Q: The target is acyl carrier protein from Clostridia: MFEKIAKIIAEQLEIDDLSNIKPETSIMNDLEADSLDAVEIVMAIEDEFGIEISDEDAEQFKNIGDIARYVESRQA

The starting antibody Fv, with heavy (HC) and light (LC) chains each numbered sequentially, is: VH: QVQLVQSGAEVKKPGSSVKVSCKASGYTFTDYVMNWVRQAPGQGLEWMGRVIVIFDLPDYAEKFKKRVTITADKSTSTAYMELSSLRSEDTAVYYCARLASRRDEKSYWGQGTLVTVSS VL: EIVLTQSPDFQSVTPKEKVTITCSANSAISYVYWYQQKPDQSPKLWVHGTSNLQSGVPSRFSGSGSGTDFTLTINSLEAEDAATYYCHHREGKTATFGGGTKVEIK

Modelled complex:
Amino acid sequence: MFEKIAKIIAEQLEIDDLSNIKPETSIMNDLEADSLDAVEIVMAIEDEFGIEISDEDAEQFKNIGDIARYVESRQA
Amino acid sequence: QVQLVQSGAEVKKPGSSVKVSCKASGYTFTDYVMNWVRQAPGQGLEWMGRVIVIFDLPDYAEKFKKRVTITADKSTSTAYMELSSLRSEDTAVYYCARLASRRDEKSYWGQGTLVTVSS
Amino acid sequence: EIVLTQSPDFQSVTPKEKVTITCSANSAISYVYWYQQKPDQSPKLWVHGTSNLQSGVPSRFSGSGSGTDFTLTINSLEAEDAATYYCHHREGKTATFGGGTKVEIK
């Protein structure tokens, strides 16, 4: 799951250096995404996995690992 | 120091396939995306596709999507580009490259591999 | 899909004169990269992020532009500047190059 999430984030942020793409990486702080980037990343994840992520749940994500675990828990 | 060393020149017949290799050294191969770019004689640069090396996940230019396969072998630090159903207009120099991006201010190019397609 | 159109395709310019190369996108983009290629050589990154010269690039080069229109300028052409220049843009997971502009010394 992490790899799929990391790929989506790298595409949305146009990143070719994946050395800083780890489970503990923060999209906002470590990858310098702005709020528009964050919205687009969440939408891309929703589309890829066929899920809906509430704003309340999205606000709880501290790092990519949190996102990957959340998406895994939402797939039955 | 970063080096991208490509396989040697090839002469191919129309309808065949070619697989070009690109061996990386001087950096952590899995950290970066690898691109393939070609240049026909006297023509411009044409992006063919890339592979996200750590995941072995490619993205292709629409023009080549049905004929190109781009892969990576992490154990040998080597990327591959295979182009099938070759035509005379596929005669070109094929480069592997790390291209500049929003957050990567450097680029590195292989020496190029001439592929000649003739009957 | 982003398409980059360079103009002119070719310029033959007297030494010490100004060279202007344009790169036009079919829709608005945030920035371009410029590559220099000399005969029988691999391309070299020349300008990063529209205007940031790579290390070792002479200050007679400058890059500018925004939206759909970008420019690479050589204020006073030197013999060593004769090359083909390509603009480049990345769109998410794909990339594109302009058609190139060949600059020669007249």

A: All structures and binding outcomes here are computed predictions, not measurements.

Q: What does HC Leu57Ser/LC Arg90Tyr do?

A: It is inferior by the score to the starting baseline. HC Leu57 originally rests against target Lys7, while LC Arg90 lies against target Glu14 and forms a salt bridge with Asp16. The variant cannot be placed reliably, so its contacts are unknown, and neither mutation can be blamed alone.

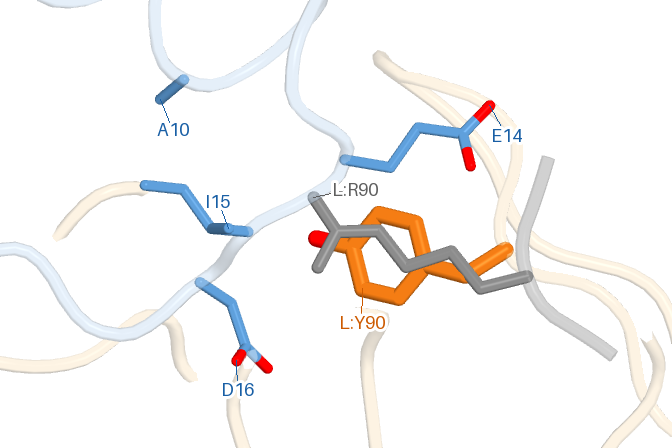
LC Arg90Tyr, with the old side chain gray, the new one orange, and target Ala10, Glu14, Ile15 and Asp16 blue. The close-ups each come from a single predicted structure, whose polar contacts are dashed; the text goes by what most predictions agree on, which may be fewer bonds.

Q: And LC Arg90Val alone?

A: By the score, it is far inferior. Again the binding geometry is uncertain, but valine is short and uncharged, so losing the salt bridge to target Asp16 is a likely cause.

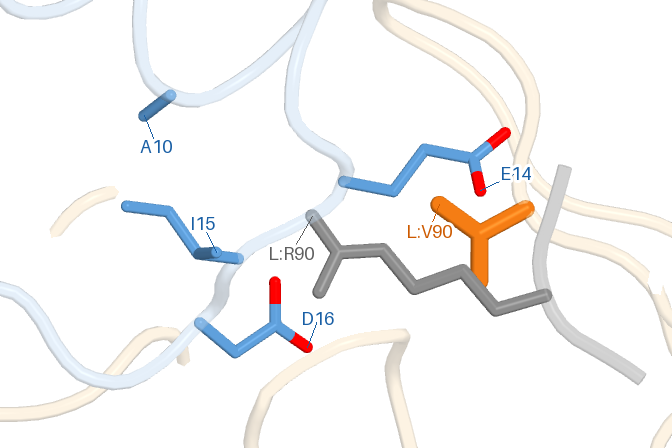
LC Arg90Val beside target Ala10, Glu14, Ile15 and Asp16.

Q: How does LC Gly92Tyr fare?

A: It comes out about level, so glycine stays. A backbone hydrogen bond to target Glu14 gives way to tyrosine packing against Gln12, perhaps an even trade.

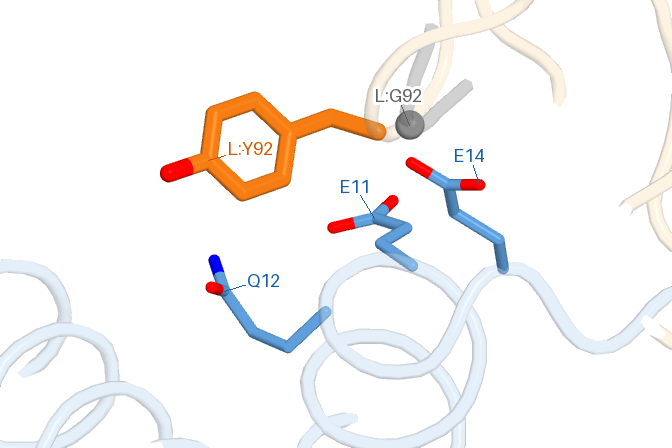
LC Gly92Tyr with target Glu11, Gln12 and Glu14.

Q: What about HC Tyr32His?

A: The score is essentially unchanged, and the mutation is dropped. In CDR-H1, tyrosine touches and hydrogen-bonds to target Asp17. Histidine loses that bond but lies against both Asp16 and Asp17, which may compensate.

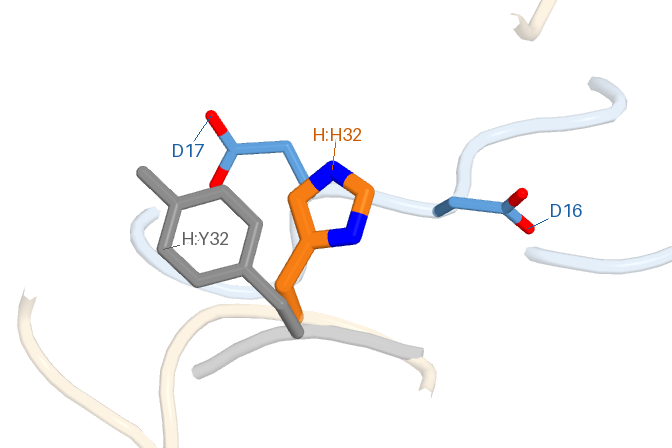
HC Tyr32His with target Asp16 and Asp17.

Q: What happens with HC Leu57Met?

A: This variant is superior by the score and becomes the baseline. Leucine in CDR-H2 contacts only target Lys7, whereas methionine also reaches Glu3 and Lys4. Its longer, flexible side chain probably fits better along the nonpolar stems of these helix residues.

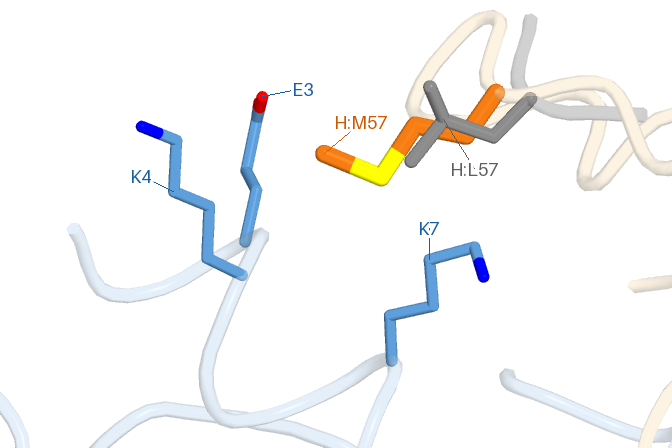
HC Leu57Met with target Glu3, Lys4 and Lys7.

Q: And HC Phe55Gly, in the same loop?

A: It proves inferior by the score, so phenylalanine remains. The ring covers target Phe2, Glu3 and Ala6, while glycine only grazes Glu3. HC Ile52 and Ile54 also lose contact with target Leu18. New CDR-H3 hydrogen bonds to the target backbone apparently cannot replace that packing.

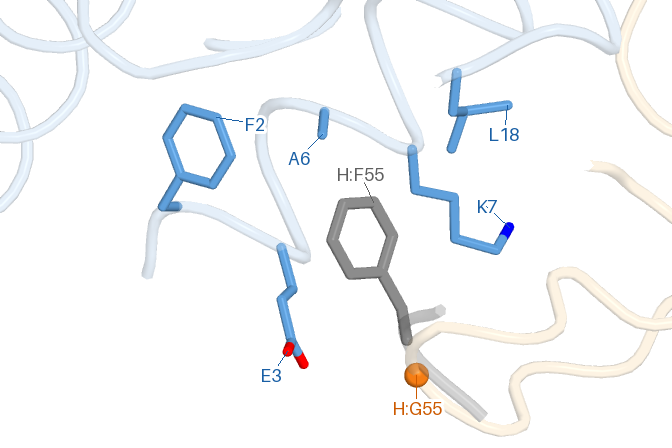
HC Phe55Gly with target Phe2, Glu3, Ala6, Lys7 and Leu18.

Q: How does HC Ser101Asp/LC Tyr31Gly compare?

A: The pair is inferior to the baseline by the score. In CDR-H3, serine only brushes target Glu14 and Asp16. Aspartate packs against target Ile15 and Asp16 and bonds to the backbone of Asp16 and Asp17, but brings its negative charge close to Asp16. Meanwhile, LC Gly31 gives up tyrosine's hydrogen bond to target Glu14. Either the repulsion or the lost bond could be responsible.

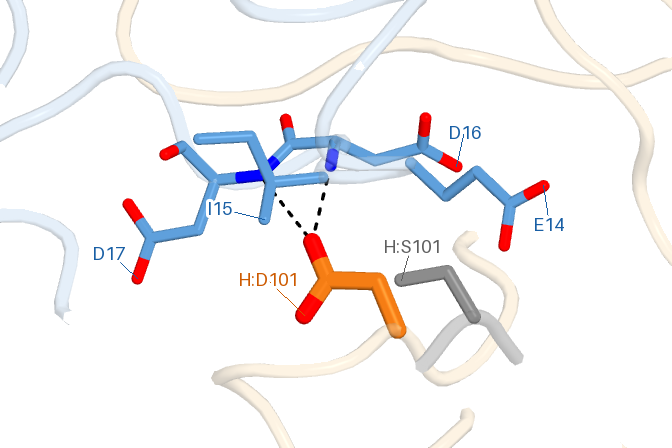
HC Ser101Asp with target Glu14, Ile15, Asp16 and Asp17.

Q: What comes of HC Ile52Phe/LC Lys93Ser?

A: It is far superior by the score, and both mutations join the baseline. Phenylalanine keeps isoleucine's contacts with target Lys7 and Leu18 and adds Glu11. LC Lys93 lies against target Glu11 but near the like charge of Lys7; serine removes that charge and just skims Glu11. LC Tyr33 also gains a hydrogen bond to target Glu14. Fuller packing and reduced repulsion may both help, though this variant cannot separate them.

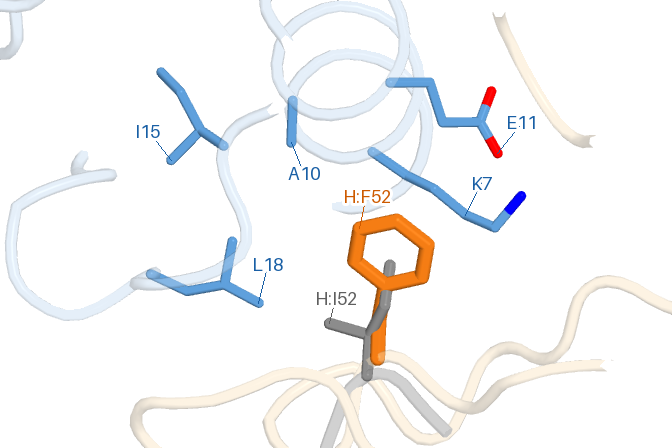
HC Ile52Phe with target Lys7, Ala10, Glu11, Ile15 and Leu18.

Q: What about LC Tyr31Ser?

A: The score rates it superior, so it is carried forward. In the current baseline, this CDR-L1 tyrosine no longer has a stable target contact, and serine makes only a glancing one with target Glu14. The contacts do not explain the gain.

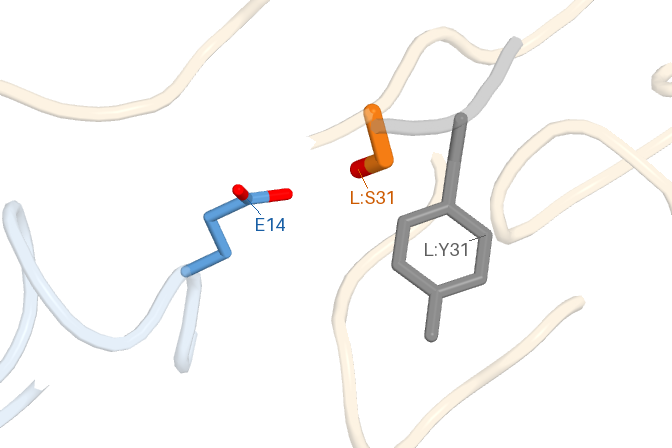
LC Tyr31Ser beside target Glu14.

Q: And LC Gly92Arg/Ser93Lys?

A: That combination is inferior by the score and is set aside. LC Gly92 now makes a backbone-to-backbone hydrogen bond with target Glu11, which arginine trades for packing against Glu11 and Gln12. Lysine turns serine's faint contact with target Glu11 into a salt bridge, but returns positive charge near Lys7. The lost bond and the repulsion may outweigh the gains.

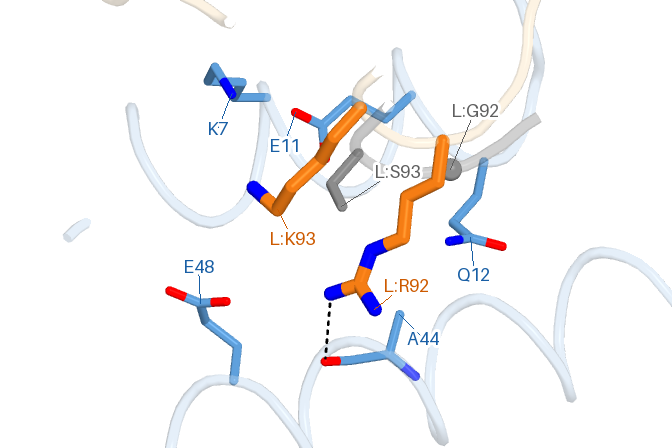
LC Gly92Arg/Ser93Lys with target Lys7, Glu11, Gln12, Ala44 and Glu48.

Q: What does LC Glu91His do?

A: It roughly ties with the baseline, which stands. This CDR-L3 glutamate lies against target Gln12 and Glu14, close to the negative charges of Glu14 and Glu40. Histidine only brushes these residues, so relief from repulsion may be offset by lost packing.

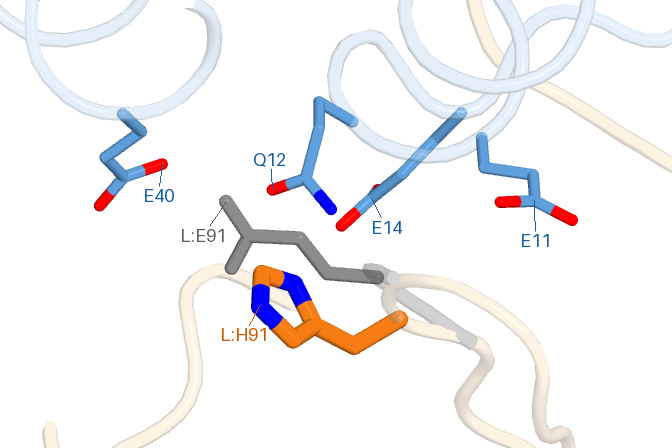
LC Glu91His with target Glu11, Gln12, Glu14 and Glu40.

Q: How about LC Glu91His/Gly92Arg?

A: Together they are inferior by the score. Histidine keeps only a faint contact with target Glu14. Arginine touches and hydrogen-bonds to target Gln12, but the backbone bond to Glu11 disappears, as does the bond from HC Tyr32 to target Asp17. Since histidine alone is neutral, suspicion falls on arginine.

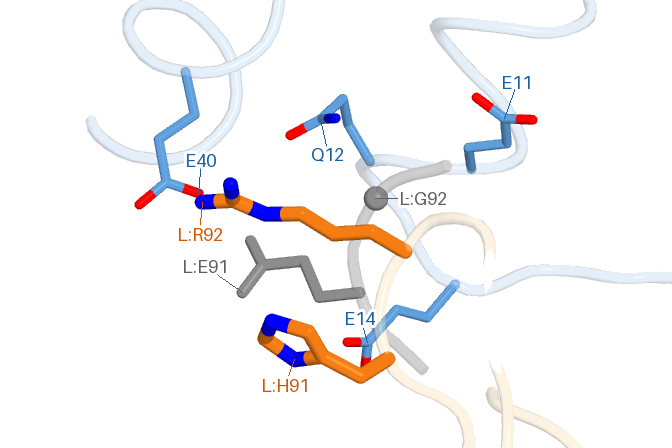
LC Glu91His/Gly92Arg with target Glu11, Gln12, Glu14 and Glu40.

Q: And LC Gly92Arg by itself?

A: Alone, it is far inferior by the score. Arginine rests against target Gln12 and again forfeits the backbone bond to Glu11. A new salt bridge from HC Arg103 to target Glu32 does not rescue it. Glycine probably lets the loop approach the helix closely in this baseline, although tyrosine is tolerated in the starting design, where the backbone bond goes to target Glu14.

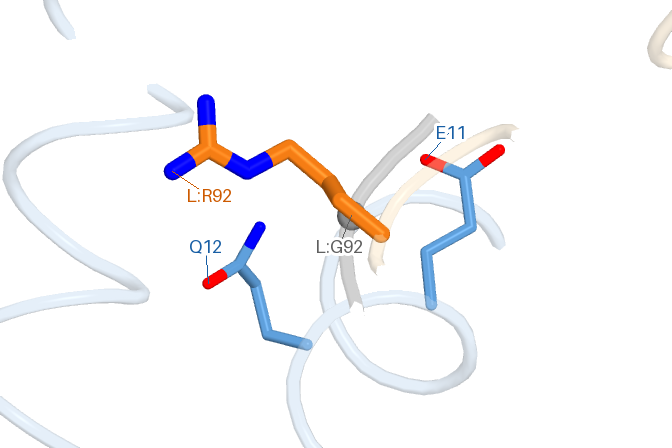
LC Gly92Arg with target Glu11 and Gln12.

Q: What happens with HC Phe52Leu?

A: The result is far inferior by the score. Leucine still meets target Lys7 and Leu18 but misses Glu11. Nearby, HC Phe55 loses target Lys7 and HC Met57 loses target Lys4. This suggests that the aromatic ring both fills the site and helps seat CDR-H2.

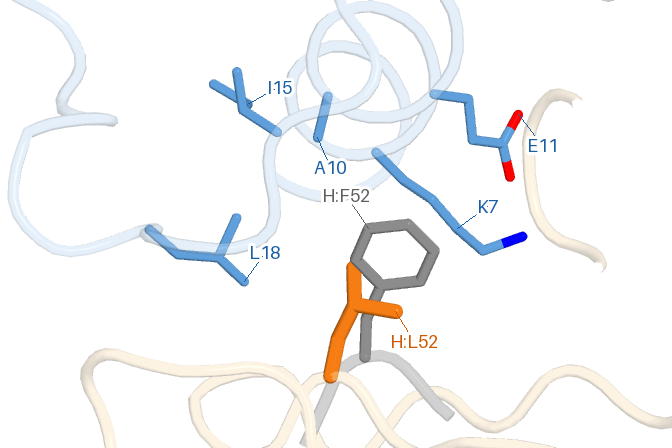
HC Phe52Leu with target Lys7, Ala10, Glu11, Ile15 and Leu18.

Q: How does HC Val53Ile/LC Gly92Arg fare?

A: By the score, it is far inferior to the baseline. Neither valine nor isoleucine at HC position 53 holds a target contact. Arginine only grazes target Glu11 and Gln12, without glycine's backbone bond. The outcome resembles LC Gly92Arg alone, so it says little about isoleucine.

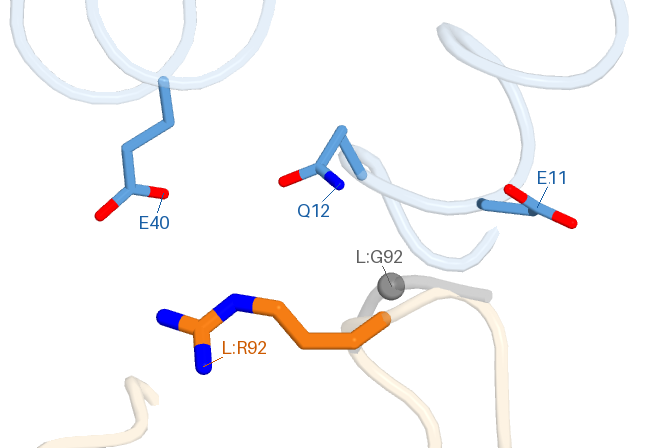
LC Gly92Arg with target Glu11, Gln12 and Glu40.

Q: Which design is best overall?

A: The one carrying HC Ile52Phe/Leu57Met and LC Tyr31Ser/Lys93Ser. It is far superior to the start by the score, with a confidently predicted interface. Its sequence is: VH: QVQLVQSGAEVKKPGSSVKVSCKASGYTFTDYVMNWVRQAPGQGLEWMGRVFVIFDMPDYAEKFKKRVTITADKSTSTAYMELSSLRSEDTAVYYCARLASRRDEKSYWGQGTLVTVSS VL: EIVLTQSPDFQSVTPKEKVTITCSANSAISSVYWYQQKPDQSPKLWVHGTSNLQSGVPSRFSGSGSGTDFTLTINSLEAEDAATYYCHHREGSTATFGGGTKVEIK

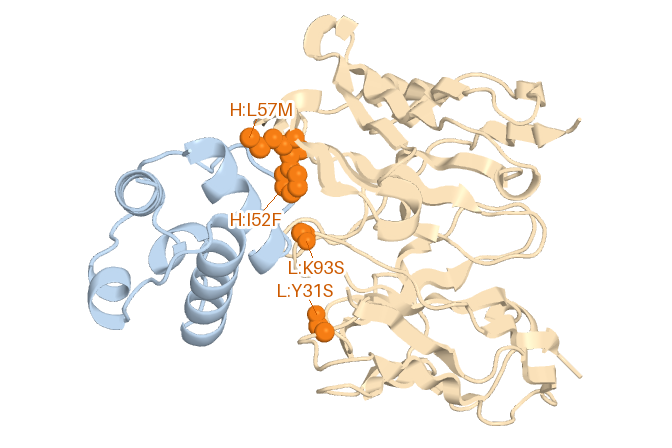
The final complex, with the target pale blue, the binder pale orange, and side chains that differ from the start as orange spheres.

Q: What does this target want from a binder?

A: The predictions favor large nonpolar side chains in CDR-H2, covering target Leu18 and the helix from Glu3 to Glu11: phenylalanine at HC positions 52 and 55, and methionine at 57. Along the acidic target loop they favor polar partners, notably LC Arg90 for Asp16. The best model also pairs HC Asp59 with target Lys7 and HC Arg102 with target Asp37, while HC Asp31, HC Val33, HC Arg102 and LC Gly92 supply backbone hydrogen bonds. Serine is favored at LC position 31, and at LC position 93 in combination with HC Phe52.

The predictions argue against shrinking the CDR-H2 rings, replacing LC Arg90, or putting arginine at LC position 92. More tentatively, since the evidence comes from paired mutations, they disfavor negative charge at HC position 101, beside target Asp16, and positive charge at LC position 93, beside target Lys7.